# Changing a nanobody against a FeoA family protein

The target is a FeoA family protein from Sediminispirochaeta.

Target sequence: MGQLKEFRAGDNGTVIGFAPGSAQWKSRLLAMGMTVGTAFQVERVAPLGDPVEIMVRGSRITLRKGEAEALLVERRVS

Starting nanobody, numbered sequentially rather than by an antibody scheme: QVQLQESGGGLVQPGGSLRLSCAASGLISSTYIMSWYRQAPGKERELVATTYSREDFTQYADSVKGRFTISRDNAKNTVSLQMNSLKPEDTAVYYCNLILFIRGRYYRYWGQGTQVTVSS

The predicted pose of the binder on its target:
């Protein structure tokens, strides 16, 4: 299951798509630079997965529940 | 069973064109994402283009924008990649990827790949 709220601080991931039914969140996510192939590192996941703070291209981004649930992600591990 | 079959690869000269196709069979959902990835020898697999089954949205890698066009035929569950102005650096195995959504879960499937070689 590729849900961002299951990540922990320090985890690295890559965006692999947007969840179905997420059109209202997709435009905001794209404006934040969250496109397929985007690498990120989780800085903080609050209880219940809202908010989630991530680092993308050197910038800190805070994602609310809807935005975090709209991202399909995979963990980057060795 | 979900299966993906790529076709259309081959050898072309620089500046040439190829059209890749990926046919999906065994789909039990109409909600999915189809993508083309490629992998050159000694390099990591990289995204090339993505299209969504239920939205009019596509995405391209910067290196192929303006040269490649992804298109989808919903009636045939087929995705195509028109590759124009091909360069030697486009040489790679091209893979079709499907993300299929079923009742709140998603599943990824990969094709076996089709070789594209751009060489004079």
């Amino acid at each position: 299951m590729g849900q961002l709220k299951e990540f922990r601080a320090g985890d690295n991931g890559t965006v692999i798509g947007f969840a179905p039914g997420s059109a209202q969140w997709k435009s905001r996510l794209l404006a934040m630079g969250m496109t397929v192939g985007t690498a990120f590192q989780v800085e903080r996941v609050a209880p219940l997965g809202d908010p989630v703070e991530i680092m993308v291209r050197g910038s800190r981004i805070t994602l609310r529940k809807g935005e975090a649930e709209a991202l399909l992600v995979e963990r980057r591990v060795s | 069973q979900v299966q993906l079959q790529e076709s259309g690869g081959g050898l072309v000269q620089p500046g040439g064109s190829l059209r890749l196709s990926c046919a999906a069979s065994g789909l039990i959902s109409s909600t999915y994402i189809m993508s083309w990835y490629r992998q050159a020898p000694g390099k990591e697999r990289e995204l090339v283009a993505t299209t969504y089954s239920r939205e009019d949205f596509t995405q391209y890698a910067d290196s192929v924008k303006g040269r490649f066009t992804i298109s989808r035929d919903n009636a045939k569950n087929t995705v195509s990649l028109q590759m124009n102005s091909l360069k030697p650096e486009d040489t790679a195995v091209y893979y079709c990827n499907l993300i299929l959504f079923i009742r709140g879960r998603y599943y990824r499937y990969w094709g076996q790949g089709t070789q594209v070689t751009v060489s004079s």

All structures and binding effects described here are computed predictions, not measurements.

## 1. Tyr106Arg

If Tyr106Arg is introduced into the starting design, binding is predicted to improve. In the binder's CDR3, tyrosine rests against the target's Met1, Gly2 and Leu72 and hydrogen-bonds to the Gly2 backbone. Arginine keeps Met1 and Leu72 but gives up Gly2 and finds no new partner, so the contacts do not explain the gain. This candidate becomes the baseline, the design on which further changes are made.

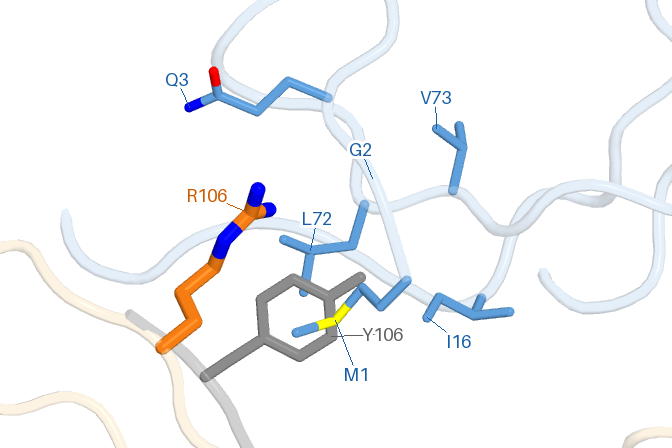
Tyr106Arg near target Met1, Gly2 and Leu72, with the old side chain gray, the new one orange and target residues blue. The close-ups each come from a single predicted structure, whose polar contacts are dashed; only those that persist from model to model count as bonds in the text.

## 2. Tyr52Phe

The Tyr52Phe variant shows far poorer predicted binding than the baseline. This CDR2 tyrosine lies against Phe18, on a target strand, and hydrogen-bonds to its backbone. With phenylalanine, the nanobody can no longer be placed reliably on the target. The two side chains differ only by a hydroxyl, which suggests that this group's hydrogen bond anchors the interface. Tyr52 stays.

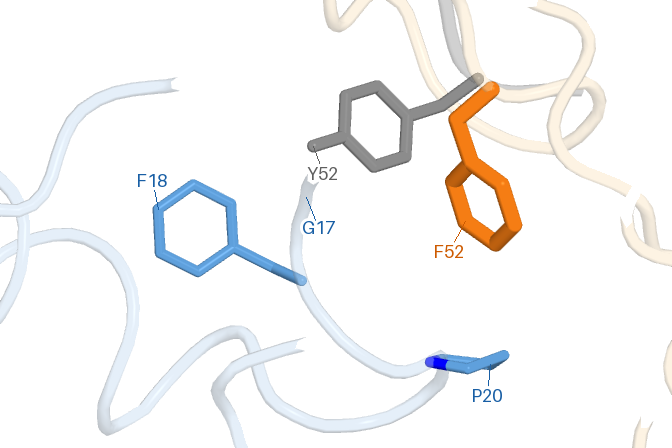
Tyr52Phe beside target Gly17, Phe18 and Pro20.

## 3. Phe57Leu

The Phe57Leu variant is predicted to bind about as well as the baseline. Phenylalanine reaches from CDR2 to the target's Phe18 and to Lys26 and Leu30 on a helix, while the smaller leucine meets only Phe18. The ring's helix contacts therefore seem to add little. With nothing gained, the baseline is unchanged.

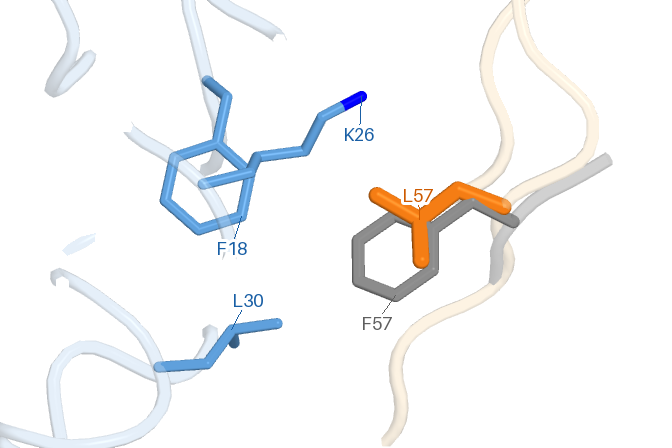
Phe57Leu with target Phe18, Lys26 and Leu30.

## 4. Phe57Ile + Ile99Val

For Phe57Ile + Ile99Val, predicted binding moves downward. In the baseline, Phe57 touches the target's Phe18, Lys26 and Leu30, and Ile99 in CDR3 touches its Met1. The candidate's placement is too uncertain for new contacts to be read. Since leucine is tolerated at 57, the cause may be isoleucine's branching near the backbone, the shorter side chain at 99, or both. Neither change is kept.

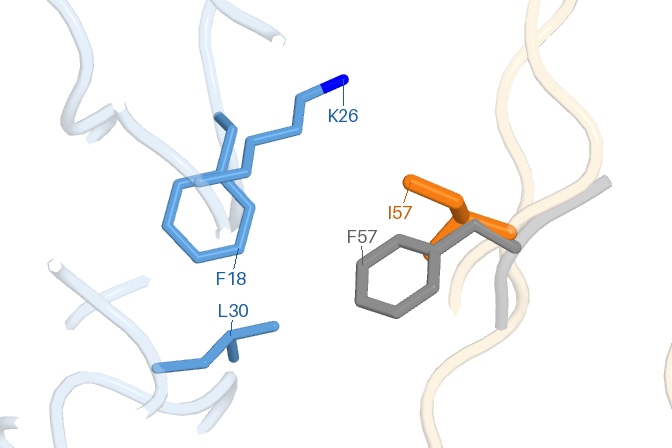
Phe57Ile with target Phe18, Lys26 and Leu30.

## 5. Ile33Leu + Gln59Phe + Arg108Leu

With Ile33Leu + Gln59Phe + Arg108Leu, the binder's modelled hold on the target is much looser. Beforehand, Ile33 in CDR1 only grazes target Phe18 and Leu72, and Gln59 in CDR2 sits against target Phe18 and Val36. Arg108 in CDR3 touches the target's Met1 and forms a salt bridge with its Glu74.

No dependable arrangement emerges for the candidate. Leucine cannot make the salt bridge, and phenylalanine may crowd glutamine's space, but the effects cannot be separated. The baseline stands.

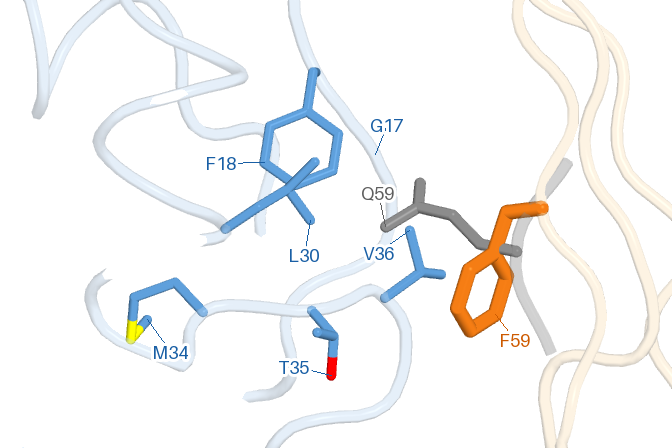
Gln59Phe among target Phe18, Leu30, Thr35 and Val36.

## 6. Ser30Asp

If Ser30Asp is introduced, predicted binding stays about the same. Neither serine nor aspartate at this CDR1 position makes lasting contact with the target, so the added negative charge presumably has nothing to pair with or repel. The change is not carried forward.

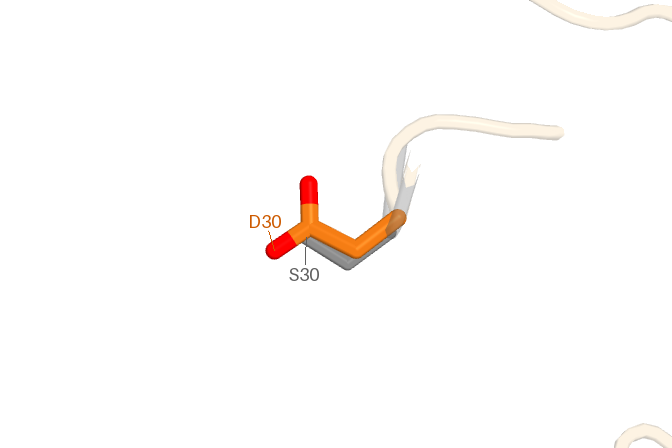
Ser30Asp, with no target residue near enough to be drawn.

## 7. Thr50Arg + Phe101Ile

The Thr50Arg + Phe101Ile variant shows much poorer predicted binding. Thr50 in CDR2 brushes the target's Ile16 and Val36, while Phe101 in CDR3 lies against its Pro20 and Leu72. After the changes, the binder's position is uncertain. A long, charged arginine may fit badly beside those nonpolar residues, and isoleucine offers less surface than an aromatic ring. Either could be responsible, and both are dropped.

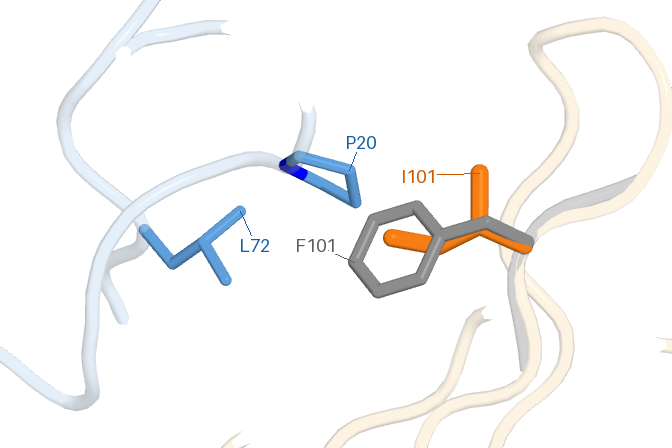
Phe101Ile near target Pro20 and Leu72, with the variant overlaid on the earlier design's pose.

## 8. Thr31Asp + Arg54Gly + Arg103Gly

The Thr31Asp + Arg54Gly + Arg103Gly variant is predicted to be a weaker binder than the baseline. Position 31 in CDR1 touches target Pro20 as either threonine or aspartate. Positions 54 in CDR2 and 103 in CDR3 have no persistent partner on the target before or after.

The contacts thus leave the loss unexplained. Glycines may make the loops more flexible, or the shift toward negative charge may be unfavorable. The candidate is set aside.

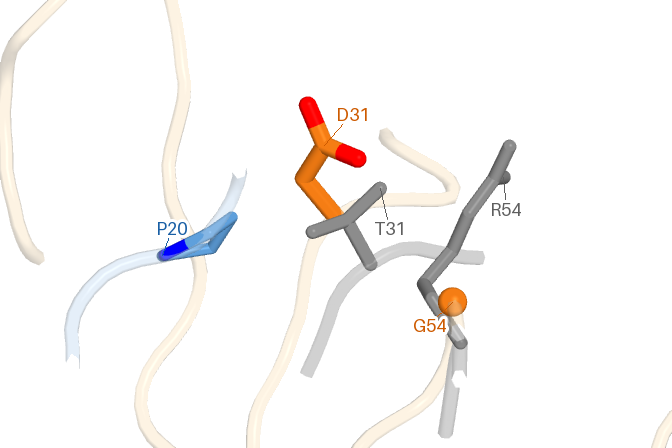
Thr31Asp and Arg54Gly, with target Pro20.

## 9. Arg54Phe

For Arg54Phe, predicted binding moves upward. Arginine has no regular contact with the target, whereas phenylalanine settles against Ala19 and Pro20 in a target loop. The binder's neighboring Glu55 also gains side-chain packing with target Lys26. Aromatic rings pair well with proline, so the gain plausibly comes from covering this small nonpolar patch. This candidate is the new baseline.

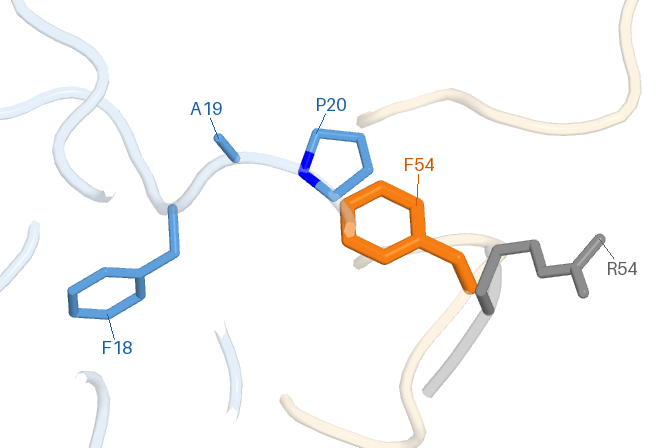
Arg54Phe next to target Phe18, Ala19 and Pro20.

## 10. Glu55Tyr + Phe57Asp

With Glu55Tyr + Phe57Asp, the modelled hold on the target is tighter. Glu55 in CDR2 has only target Lys26 as a partner, through packing and a salt bridge. Tyrosine fits among the target's Phe18, Ala19, Ala23 and Lys26, and hydrogen-bonds to the backbone of Ala19, Ser22 and Ala23.

At binder position 57, aspartate gives up the ring's packing against target Phe18, Lys26 and Leu30 but takes over the Lys26 salt bridge. Elsewhere, the binder's Phe101 loses touch with target Leu72. The changes look complementary, with one filling a niche while the other preserves the charge pair, although neither is tested alone. Both enter the baseline.

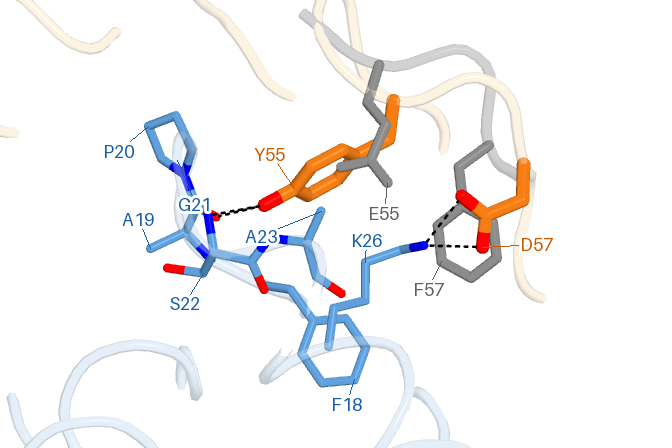
Glu55Tyr and Phe57Asp with target Phe18, Ala19, Ser22, Ala23 and Lys26.

## 11. Tyr55Glu + Asp57Trp + Gln59Tyr

If Tyr55Glu + Asp57Trp + Gln59Tyr is introduced, binding is predicted to be greatly impaired. Glu55 reclaims the salt bridge to target Lys26 from position 57, but the tyrosine's packing and backbone hydrogen bonds are gone. Trp57 meets target Val36, and position 59 shifts from target Phe18 and Val36 to Val36 and Gly37.

The damage spreads: binder Tyr52 loses its hydrogen bond and packing with target Phe18, and framework Leu47 leaves target Val36. New hydrogen bonds, from binder Tyr37 to target Glu74 and from binder Arg106 to the target's Glu69 backbone, do not compensate. The bulkier residues may push CDR2 out of place. The baseline is retained.

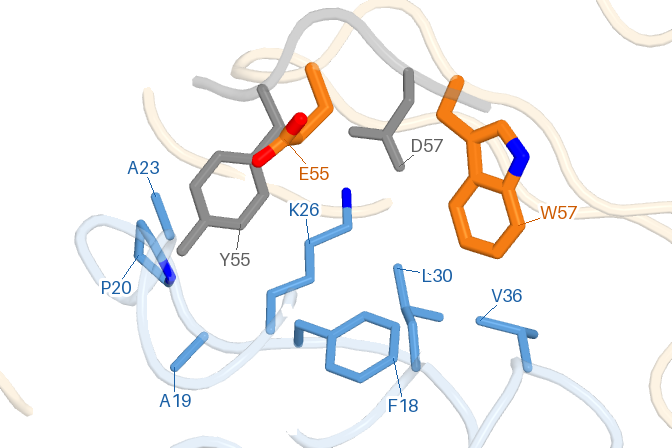
Tyr55Glu and Asp57Trp with target Phe18, Ala23, Lys26 and Val36.

## 12. Arg108Trp

The Arg108Trp variant shows poorer predicted binding. Tryptophan keeps this CDR3 position's contact with target Met1 and adds target Ile16, but it cannot form arginine's salt bridge to Glu74 on a target strand. The charge pair appears to be worth more than the extra nonpolar surface, so Arg108 stays.

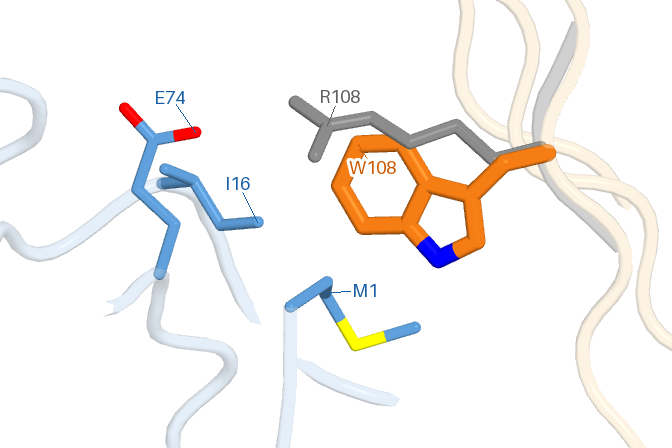
Arg108Trp with target Met1, Ile16 and Glu74.

## 13. Thr50Val + Leu100Glu + Phe101Trp

The Thr50Val + Leu100Glu + Phe101Trp variant is predicted to be a stronger binder than the baseline. Where threonine only skims target Ile16 and Val36, the similarly sized but nonpolar valine sits properly against Val36. Tryptophan at 101 keeps target Pro20 and restores the contact with target Leu72. Position 100 in CDR3 makes no consistent contact as leucine or glutamate.

Better nonpolar packing at 50 and 101 is a likely explanation, though no single change can be credited. All three join the baseline.

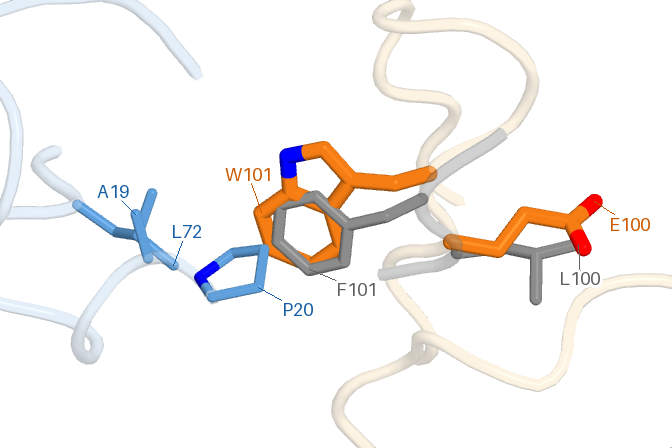
Phe101Trp and Leu100Glu, with target Ala19, Pro20 and Leu72.

## 14. Phe54Leu + Tyr55Phe

For Phe54Leu + Tyr55Phe, predicted binding moves sharply downward. Leucine at 54 loses target Ala19 and only brushes Pro20. Phenylalanine at 55 still meets target Phe18, Ala23 and Lys26, but it loses contact with Ala19 and the hydrogen bonds to the Ala19, Ser22 and Ala23 backbone. Both the flat ring at 54 and the hydroxyl at 55 probably matter, in unknown proportions. Neither change is adopted.

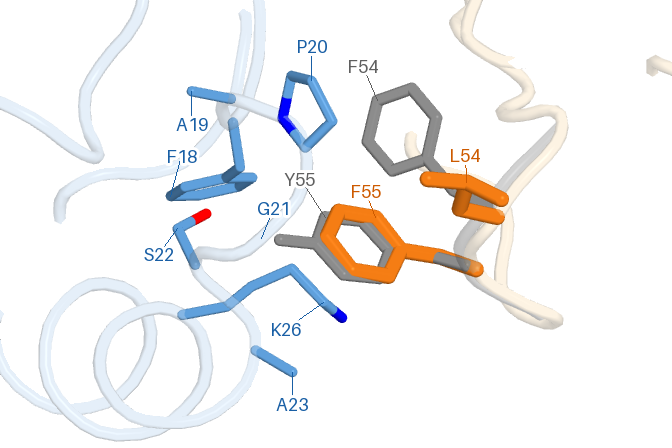
Tyr55Phe and Phe54Leu along target Phe18 to Ala23 and Lys26.

## 15. Ile33Gly + Tyr52Lys

With Ile33Gly + Tyr52Lys, the modelled hold is far looser. Glycine removes a side chain that lightly touches target Phe18 and Leu72, and lysine replaces the tyrosine that both rests on target Phe18 and bonds to its backbone. No trustworthy placement of the binder results. Losing Tyr52 could be enough, judging by candidate 2, but the glycine may contribute. The baseline stands.

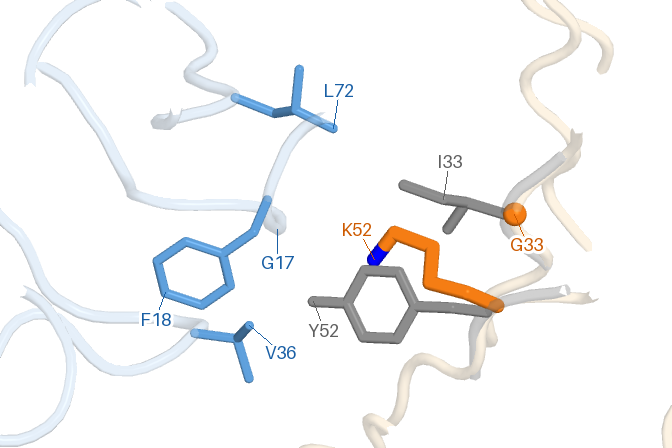
Tyr52Lys and Ile33Gly near target Gly17, Phe18, Val36 and Leu72, with the variant overlaid on the earlier design's pose.

## 16. Phe54Ile

If Phe54Ile is introduced, binding is predicted to be impaired. Isoleucine keeps the contact with target Pro20 but loses Ala19. This single change suggests that being hydrophobic is not enough at 54, and that a broad ring covers the target loop better than a branched chain. Phe54 stays.

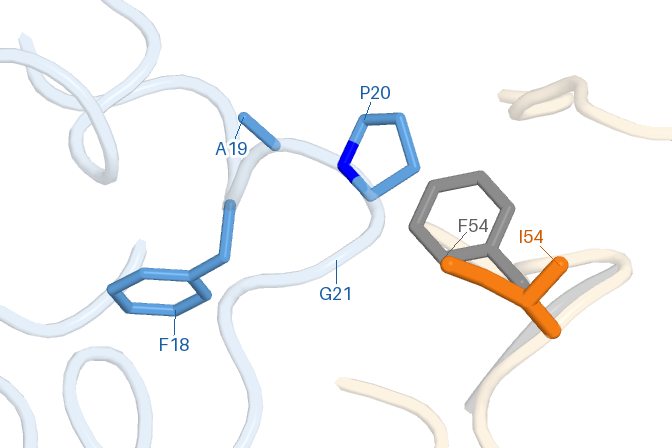
Phe54Ile beside target Ala19 and Pro20.

## 17. Phe54Tyr + Tyr55Asn

The Phe54Tyr + Tyr55Asn variant shows poorer predicted binding. Tyrosine at 54 preserves the contacts with target Ala19 and Pro20 and adds a hydrogen bond to the target's Phe18 backbone, while binder Tyr52 gains contact with target Gly17. Asparagine at 55, however, only grazes target Lys26 and makes none of the tyrosine's backbone bonds. The loss probably arises at 55, which leaves the value of Tyr54 alone unknown. Both changes are dropped.

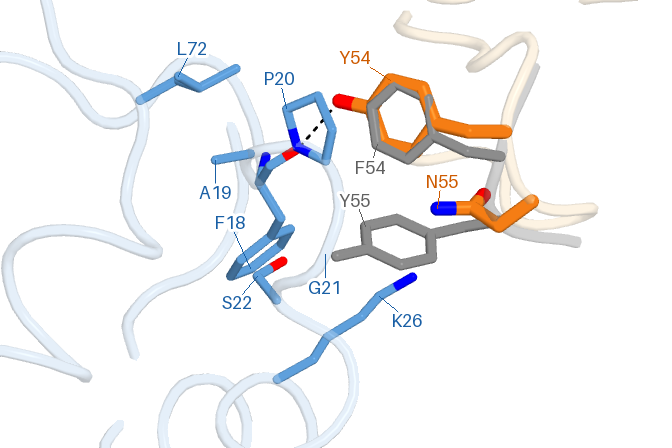
Tyr55Asn and Phe54Tyr with target Phe18, Ala19, Pro20, Ser22 and Lys26.

## 18. Tyr52His

The Tyr52His variant is predicted to be a weaker binder than the baseline. Histidine keeps both the packing against target Phe18 and the hydrogen bond to its backbone. Binder Tyr37 also gains a hydrogen bond to target Glu74, and binder Arg106 a salt bridge to target Glu6.

These contacts do not account for the decline, although the shorter ring may make its bond with less favorable geometry. The loss is milder than with phenylalanine in candidate 2, consistent with the hydrogen bond mattering. Tyr52 is retained.

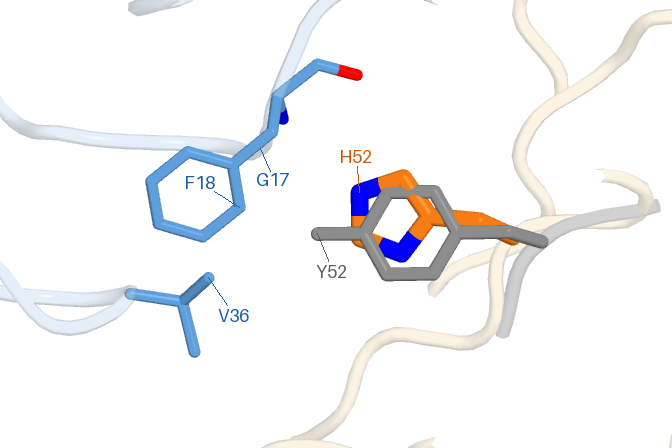
Tyr52His with target Gly17, Phe18 and Val36.

## The resulting design

The best design overall is candidate 13, which carries Thr50Val + Arg54Phe + Glu55Tyr + Phe57Asp + Leu100Glu + Phe101Trp + Tyr106Arg. It is predicted to bind far better than the starting nanobody, and its interface is modelled with confidence.

Final sequence: QVQLQESGGGLVQPGGSLRLSCAASGLISSTYIMSWYRQAPGKERELVAVTYSFYDDTQYADSVKGRFTISRDNAKNTVSLQMNSLKPEDTAVYYCNLIEWIRGRRYRYWGQGTQVTVSS

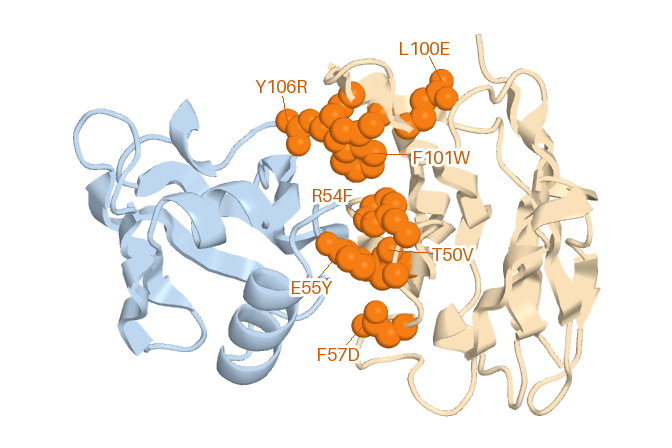
The whole final complex, with the target pale blue, the binder pale orange and side chains that differ from the start as orange spheres.

## What this target wants from a binder

The predictions favor a CDR2 that covers the target from Phe18 to Lys26 with aromatic rings. Binder positions 52 and 55 do best with tyrosine, which combines packing with hydrogen bonds to the target backbone. Position 54 favors a flat ring, such as phenylalanine, over target Ala19 and Pro20.

Nonpolar contacts surround this core. The binder's Val50, Leu47 and Gln59 gather around target Val36, while Trp101 spans target Pro20 and Leu72. Binder Ile99, Arg106 and Arg108 meet target Met1, though why arginine is preferred at 106 is unclear. The favored designs also keep an acidic residue facing target Lys26, here Asp57, and pair Arg108 with target Glu74.

The predictions argue against removing the hydroxyl at binder position 52, using a branched aliphatic side chain at 54, or trading the salt bridge at 108 for bulk. With less certainty, because the changes come in groups, they also disfavor replacing Tyr55, placing arginine at 50, shrinking 101 and putting an aromatic ring at 59.